Side-chain changes in a minibinder for the arsenical resistance operon repressor

A proline sits in a helix of the target, the arsenical resistance operon repressor from Bacillota, offering a nonpolar ring amid serine, threonine and glutamine side chains. Facing this site is a 63-residue minibinder with three helices.

Target sequence: MCGKINFRRREMDNKYINISKKLKVLSDPKRLEIVDMLSCEELCACEILEKFDISQPTLSSDMKKLEDANIIKSRKEGKNVFYIVNKENLDELYNLLGKIFESSLDCICKK

Starting binder sequence: PSWDDFSDAEKERIAAEIVELVRPEMEADGAYDEESAQAAKEAIRNGKDADWYMSIWMKAEGL

Modelled complex:
């Protein structure tokens, strides 16, 4: 039954690939906590470092991974870099996961 | 010198050198692997925290 919908596989593969990339980045407890902090307000790297017992290069790596996955955004203001959640992309991720977890007429086997 | 004075090729080389200089700190955090090292390198190449990273690199170069 599922093999009969292969013509849409290329489009579906891109959807799952994009979701998977975001989930892989969020699978680290430290990065989840960073996102939680940023959901409250925009923060700079120094404010994030004060929370975690990690080095600056480790945070640089974590923030780049989050940014490349479009989970957060950054902006430079003077000497400082500020981070904020990418709310549109996080809301979209939430909705897509919700569709996968719910029973629906649109599941990949039925359509 | 400031980070913005370097060419793209120089930025790539210097960012790689900086990652090797800070590797012990990342290893001490339990955070060094190929993907994390590449992410740090790209952050540095993009000028994130440039004053801090340049100070490390200039010290290592004897500048």
């Amino acid at each position: 039954m599922c093999g009969k919908i292969n013509f849409r596989r290329r489009e579906m593969d891109n959807k799952y690939i994009n979701i998977s990339k975001k989930l892989k980045v969020l699978s680290d407890p430290k990065r989840l906590e960073i996102v939680d902090m940023l959901s409250c307000e925009e923060l700079c790297a120094c404010e994030i470092l004060e929370k975690f017992d990690i080095s600056q290069p480790t945070l640089s790596s974590d923030m780049k991974k989050l940014e490349d996955a479009n989970i957060i955004k950054s902006r430079k203001e003077g000497k400082n870099v500020f981070y904020i959640v990418n709310k549109e992309n996080l809301d979209e991720l939430y909705n897509l996961l919700g569709k996968i977890f719910e029973s629906s007429l649109d599941c990949i086997c039925k359509k | 010198p400031s980070w913005d004075d370097f060419s793209d090729a120089e930025k790539e080389r210097i960012a790689a050198e900086i990652v090797e200089l800070v590797r012990p700190e990342m290893e001490a955090d339990g955070a060094y692997d190929e993907e994390s090292a590449q992410a740090a390198k790209e952050a540095i190449r993009n000028g994130k925290d440039a004053d801090w990273y340049m100070s490390i690199w200039m010290k290592a170069e004897g500048l």

Every structure and binding effect described here is predicted by computation, and none is measured. Each mutant makes one change to the incumbent, the best binder so far, and that change is carried forward only if the prediction improves.

1. Problem: Is predicted binding to the target worse or better with p.Glu25Gln? Solution: Neither; it is essentially unchanged. In the binder's first helix, Glu25 only grazes target Ser55, Pro57 and Thr58. Glutamine rests against that proline, while binder Ala40 loses contact with target Ser61. The negative charge seems dispensable here, and the starting design remains the incumbent.

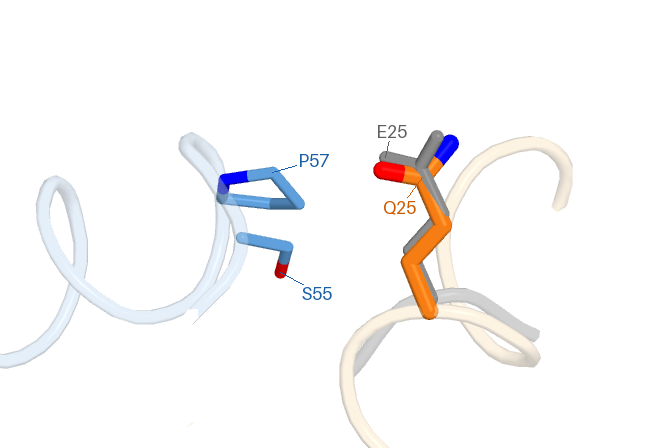
The p.Glu25Gln change, with the old side chain in gray, the new one in orange, and target Ser55 and Pro57 in blue. Throughout, dashed lines are the polar contacts of just the one model drawn; the discussion ignores those that don't recur across predictions.

2. Problem: Would p.Ala39Leu be predicted to mature affinity? Solution: No, it sharply erodes predicted affinity. Ala39, in the binder's second helix, nestles against target Ser61, Lys64 and Lys65. With leucine, no reliable bound arrangement emerges. The likely reason is that a space suited to a methyl group cannot take a larger, branched side chain.

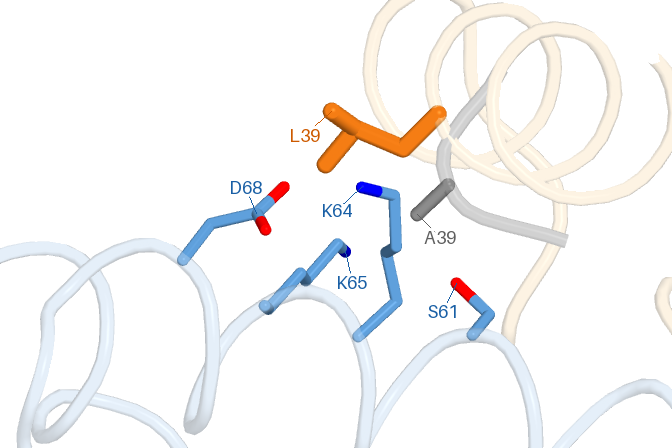
The p.Ala39Leu change beside target Ser61, Lys64, Lys65 and Asp68.

3. Problem: Can the p.Ala40Asn mutant be expected to out-bind the incumbent? Solution: No, it falls far short. Binder Ala40, also in the second helix, lies against target Ser61, and the mutant cannot be placed on the target with confidence. Asparagine's amide may need more room than this close approach allows.

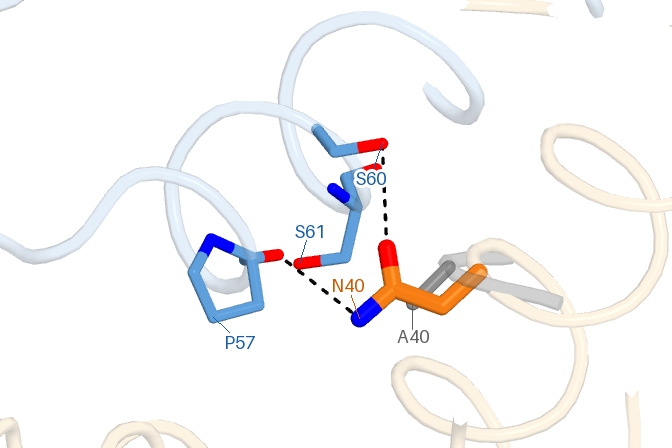
The p.Ala40Asn change with target Pro57, Ser60 and Ser61.

4. Problem: Is this binder improved by p.Tyr53Phe? Solution: It appears not; predicted binding worsens. Tyr53, in the binder's third helix, hydrogen-bonds to target Ser60. Phenylalanine keeps the ring but lacks the hydroxyl, and the mutant's placement becomes uncertain. This suggests that the hydroxyl helps to seat the binder.

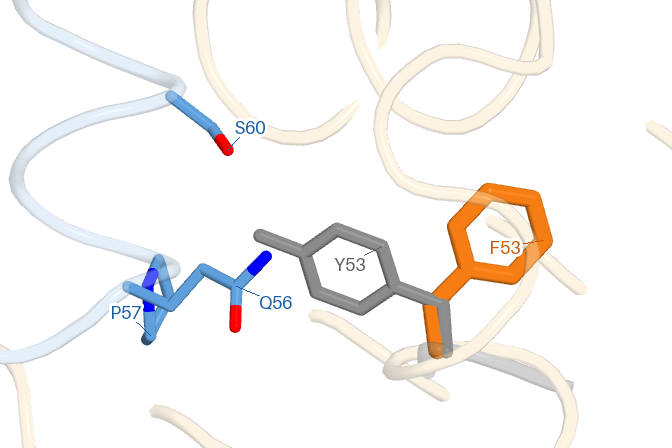
The p.Tyr53Phe change near target Gln56, Pro57 and Ser60.

5. Problem: Does p.Asp29Trp impair modelled binding to the target? Solution: Yes, severely. From the binder's first helix, Asp29 touches target Ile54 and Thr58 and hydrogen-bonds to the target's Ser55 backbone and its Ser55 and Thr58 side chains. Tryptophan yields no dependable complex, probably because its bulky ring cannot replace a compact carboxylate as an acceptor of those bonds.

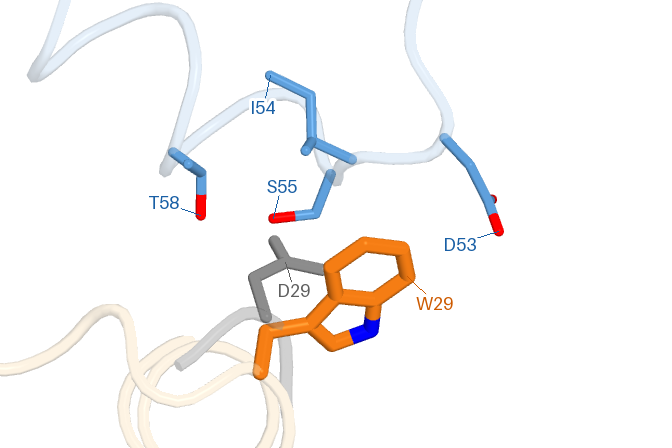
The p.Asp29Trp mutant laid onto the incumbent's pose, with target Asp53, Ile54, Ser55 and Thr58.

6. Problem: Classify the p.Asp29Pro mutant as predicted to be affinity-enhancing, affinity-reducing or neutral. Solution: Strongly affinity-reducing in the prediction. Proline cannot reproduce the aspartate's hydrogen bonds to target Ser55 and Thr58, and no convincing binding mode is found. Lacking a backbone amide hydrogen, it may also distort the binder's first helix.

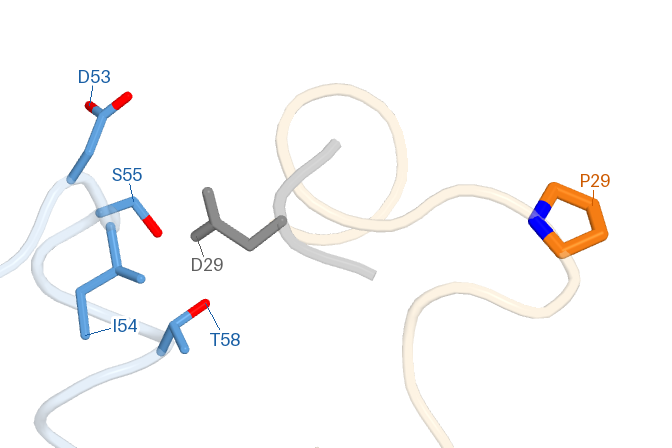
The p.Asp29Pro mutant overlaid on the incumbent's pose, with target Asp53, Ile54, Ser55 and Thr58.

7. Problem: Is computed binding worse or better with p.Glu25Gly? Solution: Much worse. Binder Glu25 only skims target Ser55, Pro57 and Thr58, so lost contacts hardly explain why the mutant has no well-defined position on the target. Since glutamine is tolerated here, a reasonable inference is that flexible glycine destabilizes the first helix.

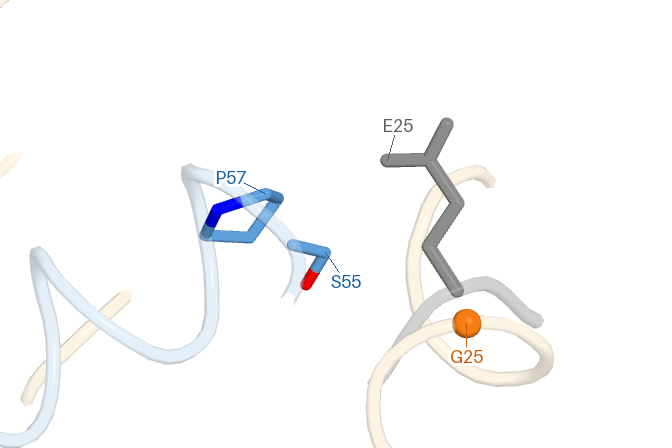
The p.Glu25Gly change beside target Ser55 and Pro57.

8. Problem: Would p.Ala40His count as an affinity-maturing change in the model? Solution: No, it greatly erodes predicted affinity. An imidazole ring replaces the methyl group that meets target Ser61, and the complex is no longer reliably defined. Taken with the asparagine mutant, this points to a size limit at binder position 40.

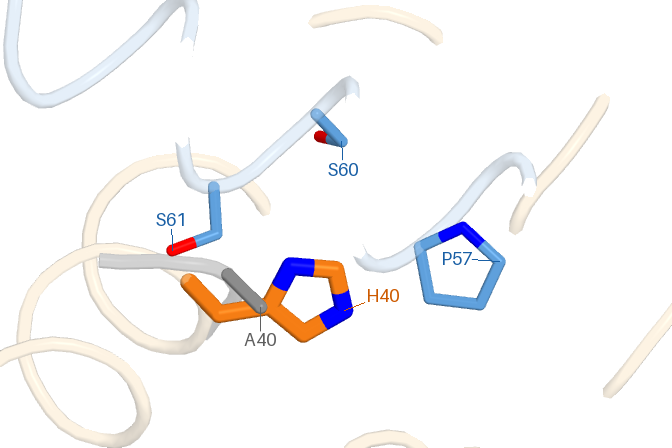
The p.Ala40His change with target Pro57, Ser60 and Ser61.

9. Problem: Can the p.Glu35Ser mutant out-bind the incumbent in the prediction? Solution: No, it falls short by a wide margin. Glu35, in the binder's second helix, has only glancing contact with target Lys24 and Lys65, yet serine leaves the bound arrangement in doubt. Such faint contacts do not explain so large a loss.

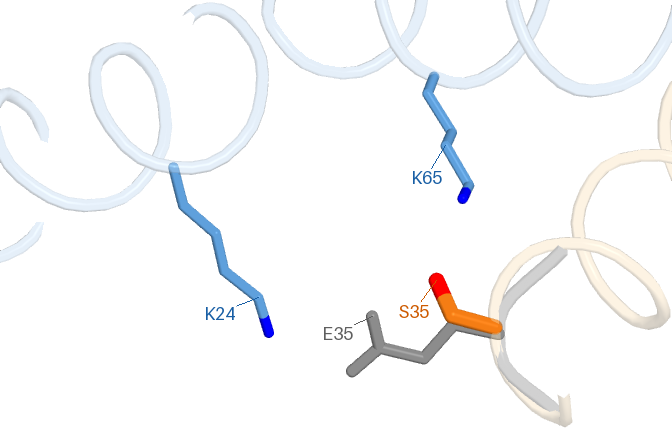
The p.Glu35Ser mutant laid onto the incumbent's pose, with target Lys24 and Lys65.

10. Problem: Is this binder improved by p.Glu35Gln? Solution: It appears not; predicted binding worsens greatly. Glutamine keeps roughly the shape of glutamate but removes its charge near target Lys24 and Lys65, and no trustworthy complex results. Again the contacts offer no firm explanation. The starting design is still the incumbent.

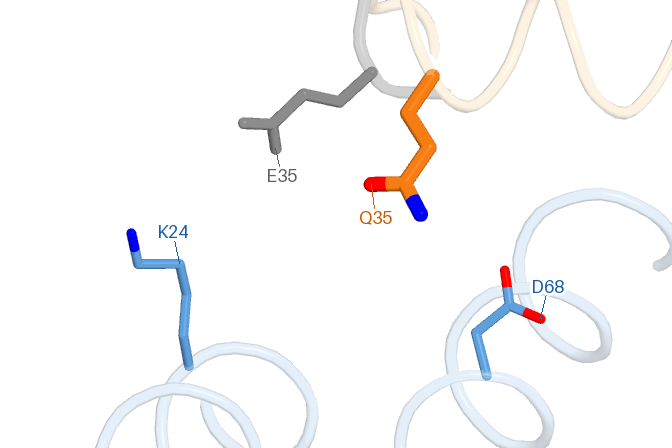
The p.Glu35Gln change near target Lys24 and Asp68.

11. Problem: Does p.Asn46Asp impair predicted binding to the target? Solution: No, it greatly improves predicted binding. Asn46, in the binder's second helix, scarcely reaches target Lys64, whereas aspartate forms a salt bridge with it. Adding a complementary charge without adding bulk plausibly explains the gain, even though binder Lys48 loses its hydrogen bond to target Ser74. This mutant becomes the incumbent.

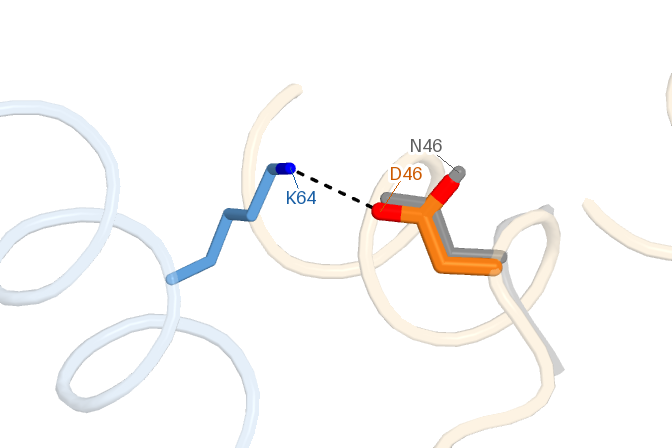
The p.Asn46Asp change beside target Lys64.

12. Problem: Is the p.Lys48Tyr mutant predicted to be affinity-enhancing, affinity-reducing or neutral? Solution: Neutral. Lys48, in a binder loop, forms a salt bridge with target Glu67 and leans on target Val81. Tyrosine keeps the valine contact, hydrogen-bonds to target Glu67 and Ser74, and meets target Lys76. These gains seem only to offset the lost salt bridge, so lysine stays.

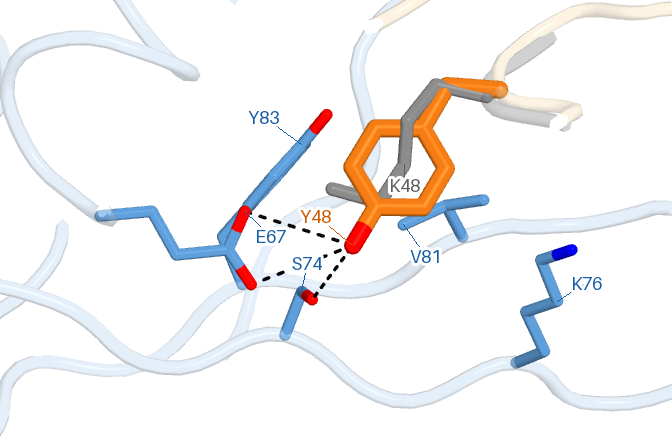
The p.Lys48Tyr change among target Glu67, Ser74, Lys76, Val81 and Tyr83.

13. Problem: With Asp46 now in the binder, is predicted binding worse or better with p.Ala40Asn? Solution: Much worse. Asparagine keeps alanine's contact with target Ser61 and adds hydrogen bonds to target Ser60 and the backbone of target Pro57 and Ser61. Elsewhere, binder Glu25 gains contact with target Pro57, and binder Ala43 shifts from target Ser60 to Lys64. However, binder Ser36 loses its backbone hydrogen bond to target Ser61, and binder Glu42 parts from target Lys64. The larger side chain apparently unseats the second helix, at a cost that new hydrogen bonds do not repay.

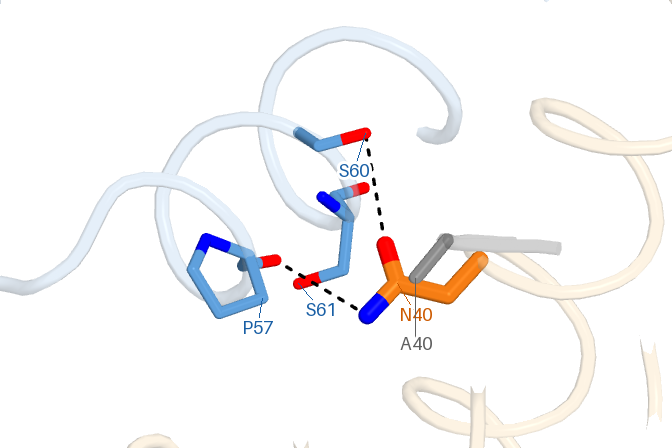
The p.Ala40Asn change alongside target Pro57, Ser60 and Ser61.

14. Problem: Would p.Glu35Leu be expected to mature affinity? Solution: No, predicted affinity stays flat. Glutamate brushes target Lys24 and Lys65, and leucine brushes only the latter. A charge at binder position 35 thus seems unnecessary in this incumbent. Because the serine and glutamine mutants lack binder Asp46, the contrast could reflect either the side chain or the background. Glutamate is retained.

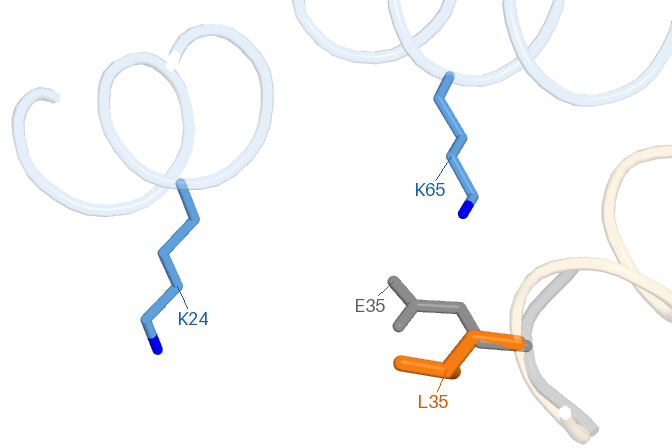
The p.Glu35Leu change near target Lys24 and Lys65.

15. Problem: Can the p.Tyr53Ile mutant be expected to out-bind the incumbent? Solution: No, it falls short. Binder Tyr53 here touches target Pro57 and hydrogen-bonds to target Ser60. Isoleucine makes no lasting contact, presumably being too short and lacking a polar tip. Binder Lys48 regains its bond to target Ser74, but this does not rescue the mutant.

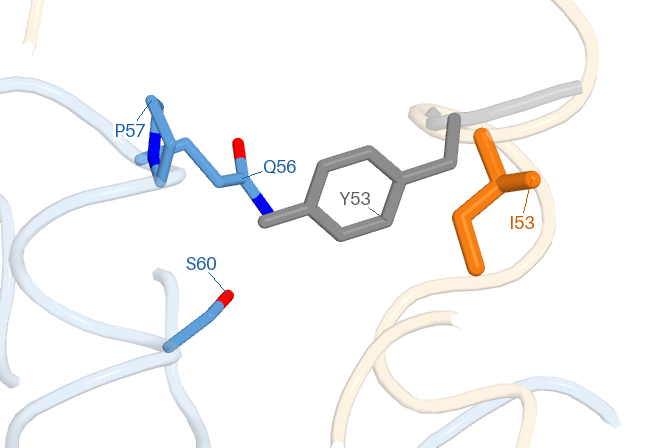
The p.Tyr53Ile change with target Gln56, Pro57 and Ser60.

16. Problem: Is this binder improved by p.Ala43Tyr? Solution: It appears so; predicted binding strengthens. Ala43, in the binder's second helix, touches only target Ser60. Tyrosine keeps that contact, lies against target Lys64 and hydrogen-bonds to target Tyr83, suggesting room here for a ring with a polar tip. Binder Lys48 also recovers its bond to target Ser74. These gains seem to outweigh the packing lost by binder Ala40, Asp49 and Tyr53 against target Ser61, Gln56 and Pro57, respectively. The mutant, carrying Tyr43 and Asp46, becomes the incumbent.

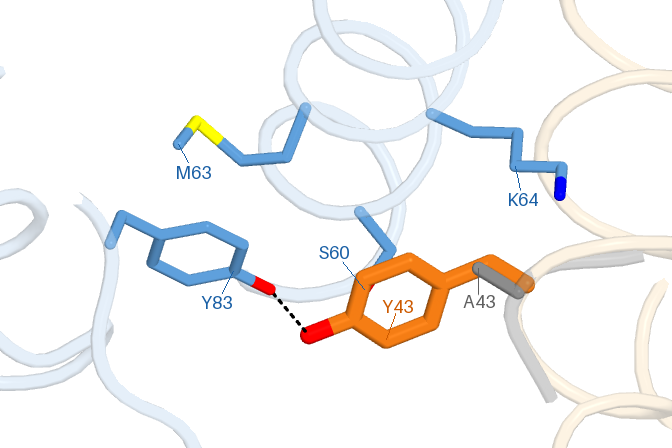
The p.Ala43Tyr change among target Ser60, Met63, Lys64 and Tyr83.

17. Problem: Does p.Trp52Tyr impair modelled binding to the target? Solution: No; modelled binding is left intact. Trp52, in the binder's third helix, covers target Gln56 and Pro57 and hydrogen-bonds to the glutamine. Tyrosine keeps only the packing against that glutamine, but binder Tyr53 picks up contact with the proline, which may compensate. Tryptophan stays.

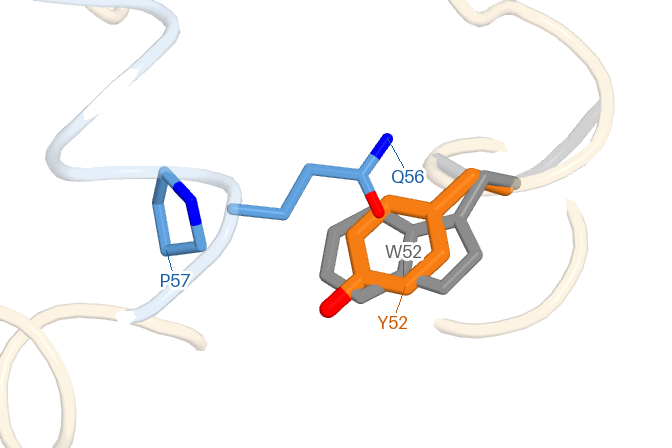
The p.Trp52Tyr change beside target Gln56 and Pro57.

18. Problem: Classify the predicted effect of p.Tyr53Arg as affinity-enhancing, affinity-reducing or neutral. Solution: Strongly affinity-reducing, as computed. The hydrogen bond from binder Tyr53 to target Ser60 disappears, and arginine finds no stable partner on the target. Its flexible, charged side chain is probably a poor substitute for a hydroxyl held on a rigid ring.

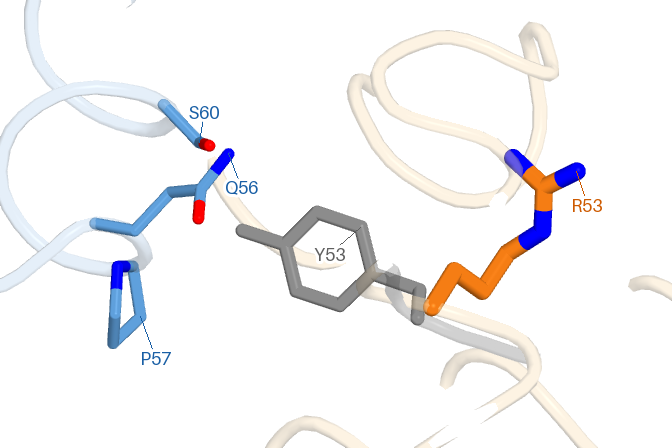
The p.Tyr53Arg change near target Gln56, Pro57 and Ser60.

19. Problem: Is predicted binding worse or better with p.Asp51Thr? Solution: Neither; it stays about level. Asp51, in the binder's third helix, lies against target Lys79 and forms a salt bridge with it, while threonine hardly reaches it. An ion pair with a lysine on a possibly mobile loop may contribute little. Aspartate is kept.

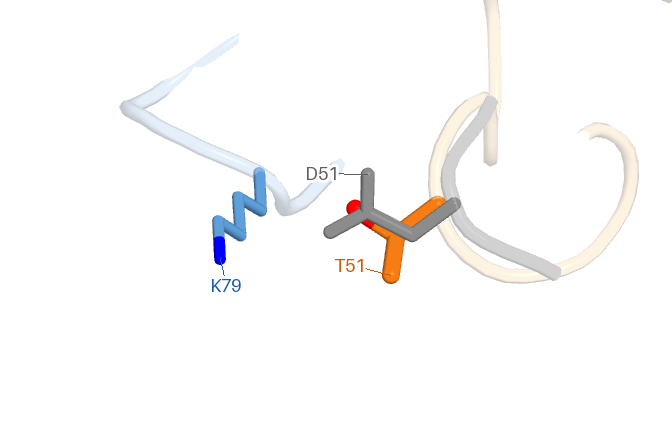
The p.Asp51Thr change beside target Lys79.

The best design overall carries p.Ala43Tyr and p.Asn46Asp. Its interface is modelled with confidence, and it is predicted to bind far better than the starting design.

Final binder sequence: PSWDDFSDAEKERIAAEIVELVRPEMEADGAYDEESAQAAKEYIRDGKDADWYMSIWMKAEGL

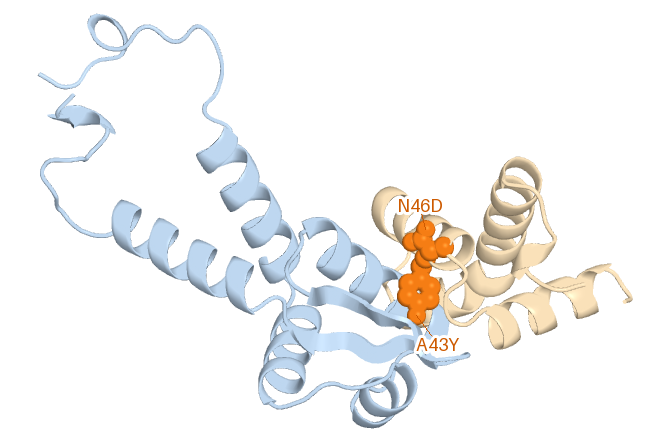
The whole final complex, with the target in pale blue, the binder in pale orange, and the side chains from p.Ala43Tyr and p.Asn46Asp as orange spheres.

The predictions favor a binder that fits closely along the target's helical stretch from Gln56 to Asp68. At one end, binder position 29 is best served by aspartate, a compact acceptor for hydrogen bonds from target Ser55 and Thr58. Nearby, binder Val22, Met26 and Trp52 supply nonpolar surface to target Pro57, though the first two are not varied here. Binder position 53 favors tyrosine, whose hydroxyl meets target Ser60. Farther along, the preferred binder residues are an aspartate at 46, paired with target Lys64, and a tyrosine at 43, which lies against the same lysine and reaches target Tyr83. Binder positions 39 and 40, facing target Ser61, favor the small side chain of alanine.

The predictions leave some freedom elsewhere in the binder: glutamine at 25, tyrosine at 48 or 52, threonine at 51 and, with Asp46 present, leucine at 35 are each tolerated. They argue against added bulk at 39 or 40, tryptophan or proline at 29, glycine at 25, and phenylalanine, isoleucine or arginine at 53. Serine and glutamine at 35 are also disfavored, at least in the starting background.